# Editing a nanobody against a Maricaulis GIY-YIG nuclease family protein

The target is a GIY-YIG nuclease family protein from Maricaulis, possibly a single domain of it.

Target sequence: MRSRNCSTPAHGYQSAAFLVQSDGMRKWSSPLPFTAMSERRVPNRPGVYVLLRDETDPSSVLKIASSRSLRGAFSQIRLEPAGNWPVRPTGFLYFESLSESEEATRFLAEFRDRRGQRPMYNSGF

Starting nanobody, numbered sequentially along the chain: QVQLQESGGGLVQAGGSLRLSCAASAALFSNAVMGWYRQAPGKERAAAAAAWGDGATRAADSVKGRFTISRDNAKNTVYLQMNSLKPEDTAVYYCAAFLSILSGPNYWGQGTQVTVSS

Folding the sequences together gives this model.
């Protein structure tokens, strides 16, 4: 048996039936660059956010985290000194939730299950 | 099973244009993030463009202004319009679908070759 292609049945039972029931990407924002204009578009509400290395590459996840204020988290990251990020995030996307901490925990577990490790900037909780 | 089928690749002279298509086999398309990736000889696969369900699009700096991604949800198809092609655009182009940002691409097409002659 030759090696399988990278898109093979490891995801097989995410089949059409599972896909039809998923709310996955519908609730996530598109990625926002770290600008003052984007900050105004980020809600001042609780949720989960994801940092991307490359906003063109949805797979380039650097961090999954929760905040009681998504805008506050966005602002803090935008204003951090350049030297604090060995690999600087360029995109911020979010998922609003009043259960933000629990959702972030669930998303991290899913990420680890599918990718084999946590994102680069997620510490070992 | 969900499949992604690319078409539209080929040989083109520098400065020319091609339009790639990626047809999805299921209605999952409207909720998915769709992407085009490319792998040039001797290089790692890299993102070229992405289209989000809300209509937002992104393109890599190396192709911005020349490549445009678009989607036709009625046809479950995403396109990559490639203009002003350069020899360095020579690569296998892959379509990808993301059903969850958290898990990376869930589905890949088989790829279509684009060759740009000088």
């Amino acid at each position: 048996m030759r090696s399988r292609n990278c898109s093979t049945p490891a995801h097989g039972y995410q089949s059409a039936a599972f896909l039809v029931q998923s709310d996955g990407m519908r609730k996530w924002s598109s990625p926002l660059p770290f600008t003052a204009m984007s900050e105004r578009r980020v809600p001042n509400r609780p949720g989960v956010y994801v940092l991307l290395r490359d906003e063109t590459d949805p797979s380039s996840v650097l961090k999954i985290a929760s905040s009681r204020s998504l805008r506050g988290a966005f602002s803090q990251i935008r204003l951090e000194p350049a030297g604090n990020w060995p690999v600087r995030p360029t995109g911020f996307l979010y998922f609003e939730s009043l259960s933000e901490s629990e959702e972030a925990t669930r998303f991290l577990a899913e990420f680890r299950d599918r990718r084999g490790q946590r994102p680069m900037y997620n510490s070992g909780f | 099973q969900v499949q992604l089928q690319e078409s539209g690749g080929g040989l083109v002279q520098a400065g020319g244009s091609l339009r790639l298509s990626c047809a999805a086999s299921a209605a999952l398309f409207s909720n998915a993030v769709m992407g085009w990736y490319r792998q040039a000889p001797g290089k790692e696969r890299a993102a070229a463009a992405a289209a989000w369900g809300d209509g937002a699009t992104r393109a890599a700096d190396s192709v911005k202004g020349r490549f445009t991604i678009s989607r036709d949800n009625a046809k479950n198809t995403v396109y990559l319009q490639m203009n002003s092609l350069k020899p360095e655009d020579t690569a296998v182009y892959y379509c990808a679908a993301f059903l969850s940002i958290l898990s990376g691409p869930n589905y890949w097409g088989q790829g279509t070759q684009v060759t740009v002659s000088s």

Every structure and binding outcome here is a computational prediction, with nothing measured in the lab.

## 1. Candidate V33S/W52I

With V33S/W52I, predicted binding is far weaker than for the starting design, which serves as the parent. The binder's W52, in CDR2, lies against target S30, P31, P58 and L93, while V33 in CDR1 only grazes target P58. The candidate has no reliable docked structure. Isoleucine lacks tryptophan's broad, flat face, making W52I the likelier culprit, though the edits are not tested separately.

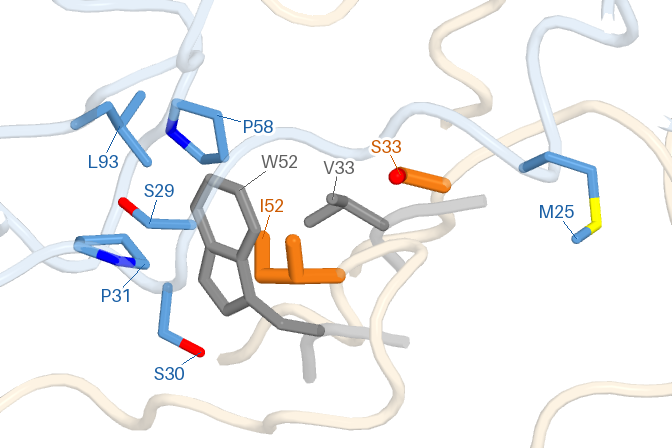
W52I and V33S near target S30, P31, P58 and L93, with old side chains in gray, new ones in orange and target residues in blue. Throughout, dashed lines are the polar contacts of just the one model drawn; the discussion ignores those that don't recur across predictions.

## 2. Candidate V33F/I101Y/P105A

V33F/I101Y/P105A underperforms the parent badly in silico. In CDR3, I101 rests against target W28, P58 and L93, but Y101 finds no stable partner, and A105 loses proline's faint touch on target S59. F33 does reach target W28, yet the binder moves and its A59 backbone stops hydrogen bonding to target T56. Tyrosine may be too bulky for the hydrophobic spot that isoleucine occupies.

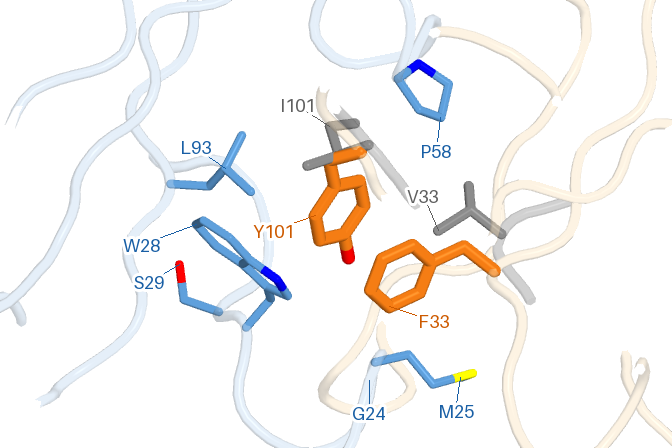
I101Y and V33F with target M25, W28, P58 and L93.

## 3. Candidate N31D/W52Q

Predicted affinity is much lower for N31D/W52Q, and its position on the target is uncertain. N31, in CDR1, has no lasting target contact to lose. Glutamine at 52, however, puts a flexible polar side chain where an aromatic ring meets two target prolines, which plausibly explains much of the loss.

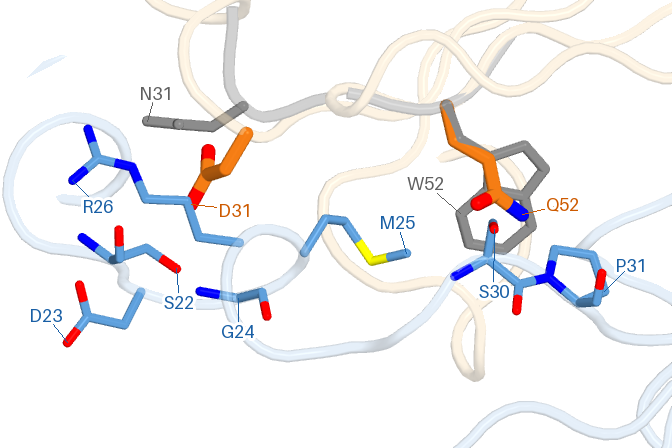
W52Q and N31D, overlaid on the parent's pose, near target M25, R26, S30 and P31.

## 4. Candidate F98Y/I101V

The CDR3 pair F98Y/I101V gives far weaker predicted binding. Y98 keeps phenylalanine's contacts with target P58 and S59. V101, one carbon smaller than isoleucine, loses target W28 and only brushes P58, V61 and L93. That suggests an underfilled hydrophobic patch, although a cost from the new tyrosine hydroxyl cannot be excluded.

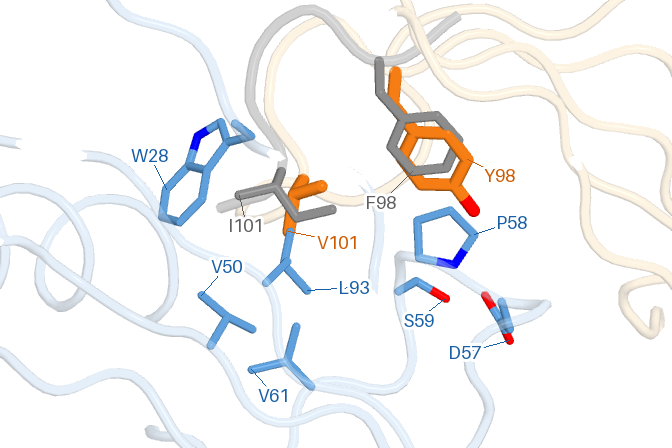
I101V and F98Y beside target W28, P58, S59, V61 and L93.

## 5. Candidate F98M/Y107F

F98M/Y107F leaves predicted affinity about unchanged, and the parent stays. M98 holds target P58 and trades S59 for M25, while F107, also in CDR3, skims target Y13.

The backbones of binder I101 and L102 gain hydrogen bonds to target R115, but binder S100 loses its bond to target E110, and framework Y37 stops packing against target D57. Gains and losses seem to cancel, so a flexible hydrophobic side chain can serve at 98 in this setting.

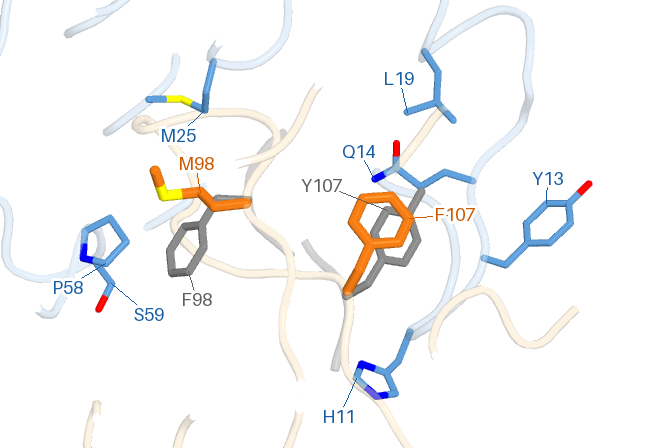
F98M and Y107F with target Y13, M25, P58 and S59.

## 6. Candidate S30D/I101V/P105D

S30D/I101V/P105D substantially underperforms in silico. D105 forms a salt bridge with target R114, while CDR1 position 30 stays uninvolved. V101 again makes only glancing contact, and the binder shifts, losing its hydrogen bonds to target T56 and E110. The recurring valine is a reasonable suspect, and a new charge pair is not enough to rescue this combination.

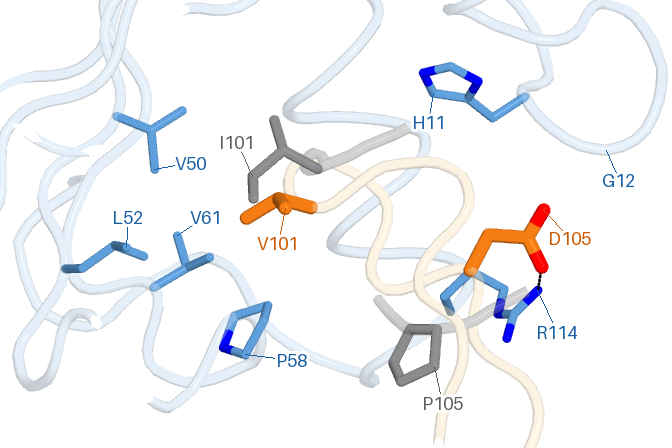
I101V and P105D near target P58, V61 and R114.

## 7. Candidate L102Y/S103Y/Y107L

Predicted binding is weaker with L102Y/S103Y/Y107L. The parent's L102, in CDR3, nestles among target W28, V50, I64 and F107, and tyrosine keeps all but V50. Position 103 moves from target R114 to E110, and L107 lightly touches target A16. The binder repositions and loses the hydrogen bond from its S100 to target E110. Leucine probably fits the hydrophobic cluster better than a rigid ring with a polar tip.

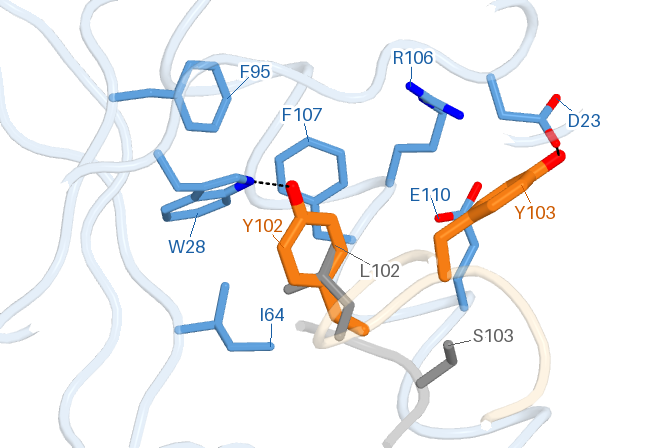
L102Y and S103Y among target W28, I64, F107 and E110.

## 8. Candidate A50L/W52I

For A50L/W52I, predicted affinity falls a long way. Both CDR2 positions contact target P58 in the parent, and the candidate yields no dependable complex. Enlarging 50 does not make up for shrinking 52. As W52I gives this result with different partner edits, the case for tryptophan grows.

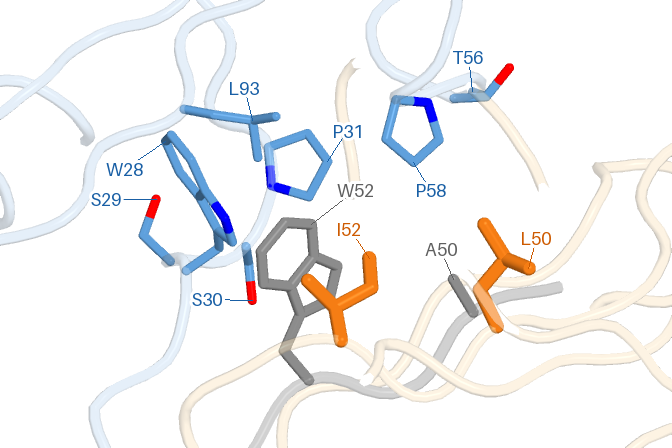
W52I and A50L near target S30, P31, P58 and L93.

## 9. Candidate V33E/S103D/Y107L

V33E/S103D/Y107L comes out far below the parent in silico. E33 makes a salt bridge with target R26, D103 stays against target R114 without forming one, and L107 has no stable contact. The binder shifts, bringing its own R71 close to target R26 and breaking hydrogen bonds to target T56 and E110. Those losses and the like-charge approach may outweigh the salt bridge.

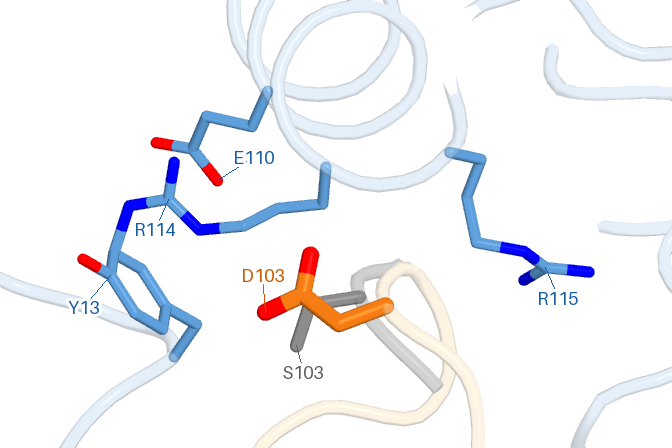
S103D beside target E110, R114 and R115.

## 10. Candidate W52L/L99F

Much weaker binding is predicted for W52L/L99F, with no trustworthy docking arrangement. L99, in CDR3, makes no consistent target contact in the parent, so attention falls on 52. Leucine is hydrophobic but presumably too small to span the surface from target S30 to L93.

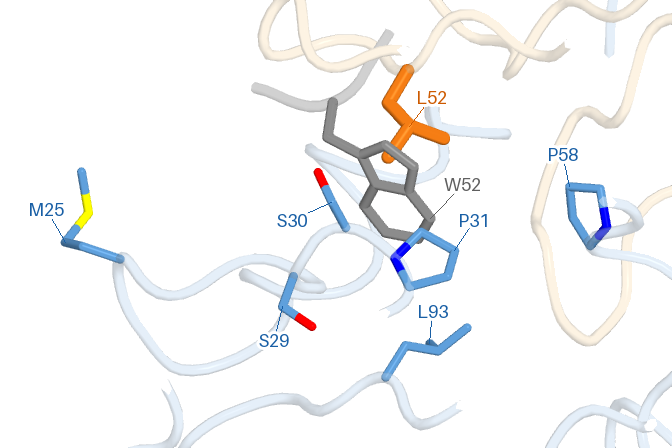
W52L near target S30, P31, P58 and L93.

## 11. Candidate N31W/S100V/I101L

N31W/S100V/I101L outperforms the parent in silico and becomes the new parent. Where asparagine has no steady partner, W31 lies against target F18, S22, M25 and R26. V100 exchanges serine's hydrogen bond to target E110 for packing against target Q21. L101 keeps target W28 and picks up M25 in place of P58 and L93.

Together the edits cover the target's helical stretch from Q21 to R26. Burying more nonpolar surface there probably helps, but no single edit can take the credit.

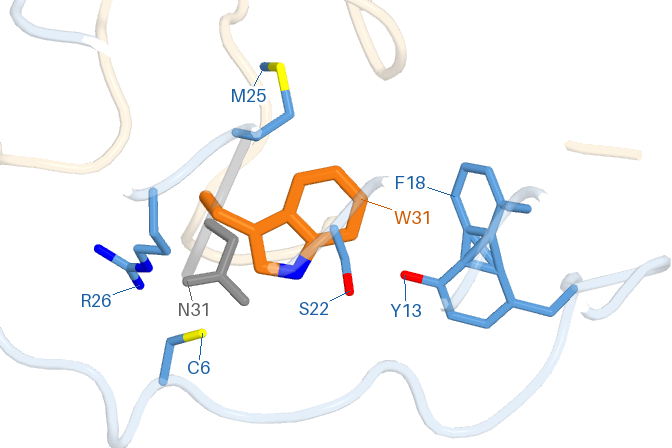
N31W with target F18, S22, M25 and R26.

## 12. Candidate F98W/L99M/L102N

Against the new parent, F98W/L99M/L102N has far lower predicted affinity. W98 keeps target P58 and hydrogen bonds to S59, while position 99 remains marginal. N102 hydrogen bonds to the backbone of target F107 but gives up W28, V50 and I64. The binder moves, and its W31 loses target S22 and R26. A small polar amide seems a poor substitute for leucine in that cluster.

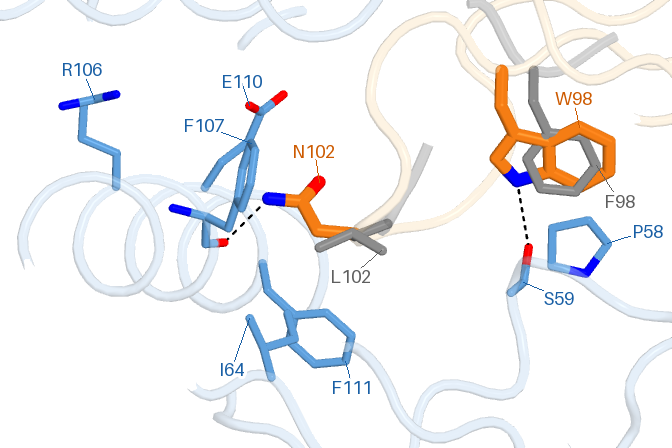
L102N and F98W with target P58, S59, I64 and F107.

## 13. Candidate F29M/F98M

Predicted binding weakens sharply with F29M/F98M, and no convincing complex emerges. The parent's F29, in CDR1, contacts target F18, and F98 sits on target P58 and S59. Since candidate 5 tolerates M98, suspicion leans toward F29M, though the parent has changed since then.

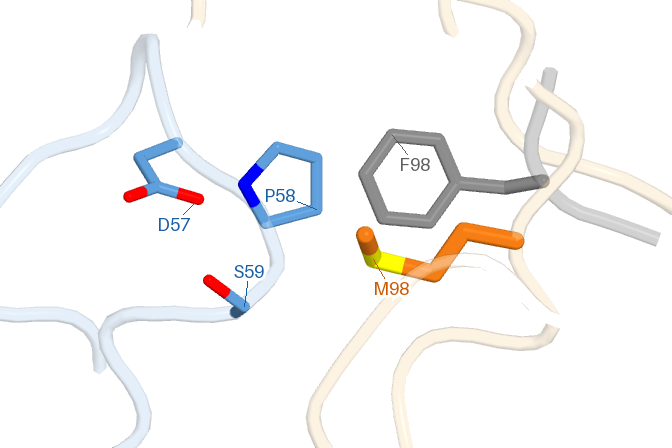
F98M near target D57, P58 and S59.

## 14. Candidate R58Y/Y107V

With R58Y/Y107V, predicted binding is stronger, and both edits are carried forward. In CDR2, Y58 preserves arginine's hydrogen bond to the backbone of target P31 and its packing against P31, E55 and T56, then adds target S30. Tyrosine suits these loops because it offers both a flat ring and a hydrogen bond donor. Position 107 has no steady contact before or after, so R58Y is the likelier contributor, although it is not isolated.

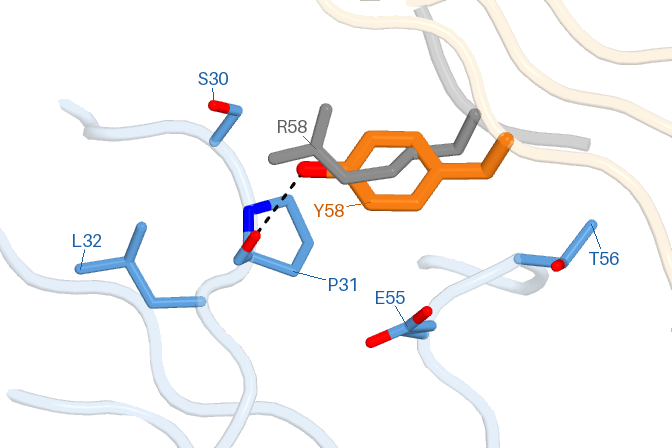
R58Y among target S30, P31, E55 and T56.

## 15. Candidate A26R/A32P/V33A

The CDR1 edits A26R/A32P/V33A underperform the updated parent by a wide margin in silico. R26 on the binder finds no partner, P32 meets target W28, and A33 settles against target P58. However, the binder shifts and its W31 loses target S22, M25 and R26. Proline restricts the backbone and may misdirect the neighboring tryptophan.

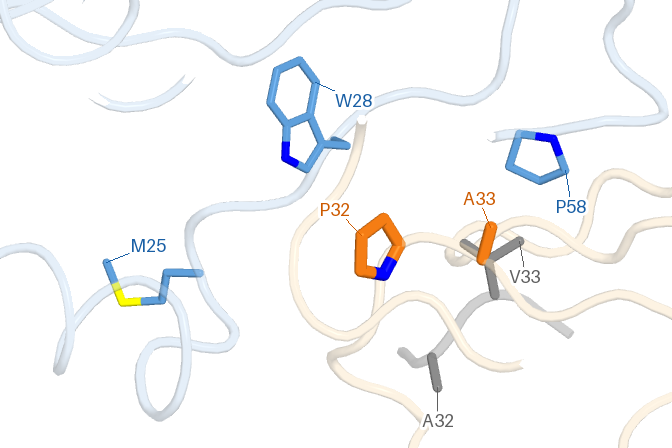
V33A and A32P with target M25, W28 and P58.

## 16. Candidate F29M/D54N/G104Q

Predicted affinity drops steeply for F29M/D54N/G104Q, whose binding mode is unresolved. In the parent, D54 in CDR2 hydrogen bonds to target S30, G104 in CDR3 grazes target S59 and R115, and F29 has no persistent contact. These contacts do not single out a cause. F29M again accompanies a lost pose, so phenylalanine may support the shape of CDR1.

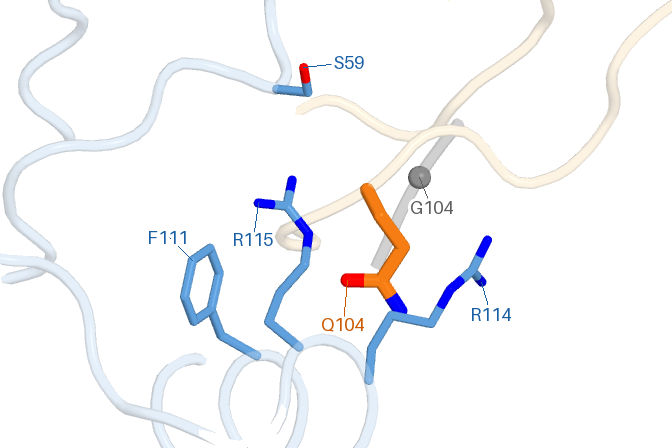
G104Q, overlaid on the parent's pose, near target S59, F111, R114 and R115.

## 17. Candidate A59Y/L99M/P105Y

A59Y/L99M/P105Y is predicted to bind much more weakly. Y59, in CDR2, retains the backbone hydrogen bond to target T56, and M99 loses leucine's slight touch on target M25. Y105 packs against target R114 but lacks the backbone hydrogen bond made at P105. As the binder shifts, its W31 and L101 both leave target M25. Removing proline may loosen CDR3, though the other edits could contribute.

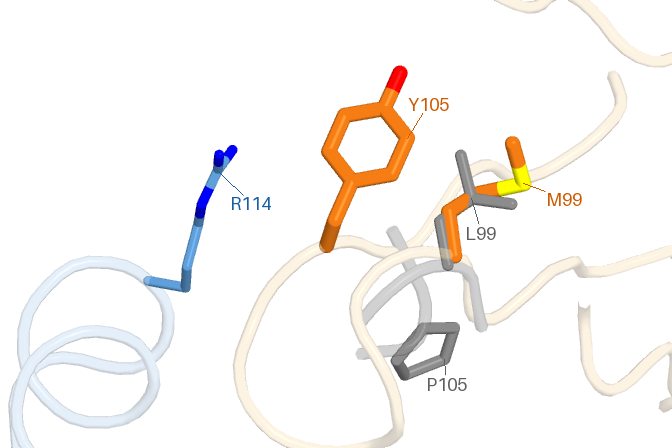
P105Y and L99M with target R114, the parent overlaid on the candidate's pose.

## 18. Candidate A26V/W52Y/L102S

A26V/W52Y/L102S falls far short of the parent in silico and cannot be placed with confidence. A26 has no stable target contact, but the other edits disturb both W52's broad footprint and L102's hydrophobic cluster. Tyrosine is smaller than tryptophan, and serine is tiny and polar, so either could account for the result.

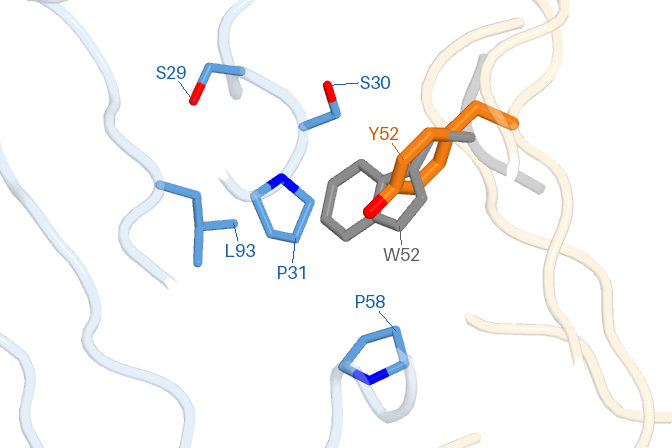
W52Y, overlaid on the parent's pose, near target S29, S30, P31, P58 and L93.

## What this target wants from a binder

The best design overall is candidate 14, carrying N31W/R58Y/S100V/I101L/Y107V. It has a confidently modelled interface and stronger predicted binding than the starting nanobody.

Final sequence: QVQLQESGGGLVQAGGSLRLSCAASAALFSWAVMGWYRQAPGKERAAAAAAWGDGATYAADSVKGRFTISRDNAKNTVYLQMNSLKPEDTAVYYCAAFLVLLSGPNVWGQGTQVTVSS

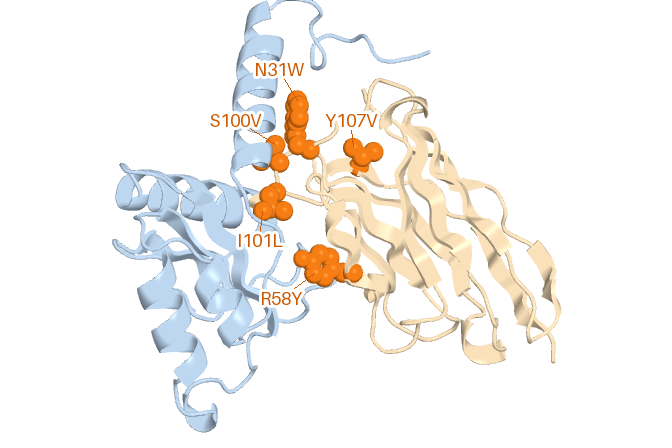
The final complex, with the target pale blue, the binder pale orange and side chains that differ from the start as orange spheres.

On the target's loops, the predictions favor binder W52 across S29, S30, P31, P58 and L93, with binder Y58 covering P31, E55 and T56. Every candidate replacing W52 loses a reliable pose, although each carries other edits. Binder Y37, D54 and the A59 backbone supply hydrogen bonds to target D57, S30 and T56, respectively.

Along the target's Q21 to R26 helix, they favor the hydrophobic combination of binder W31, V100 and L101. Binder L102 fills the cluster of target W28, V50, I64 and F107, and F98 covers target P58 and S59. Binder S103 and P105 hold target R114 through backbone hydrogen bonds, while position 107 makes little direct contact.

The predictions argue against valine or tyrosine at 101, polar replacements at 102, methionine at 29, and edits that pull W31 off the helix. Candidates that gain a salt bridge while displacing the binder also fare poorly. Overall, they favor well-fitted aromatic and aliphatic side chains that add coverage while preserving the pose.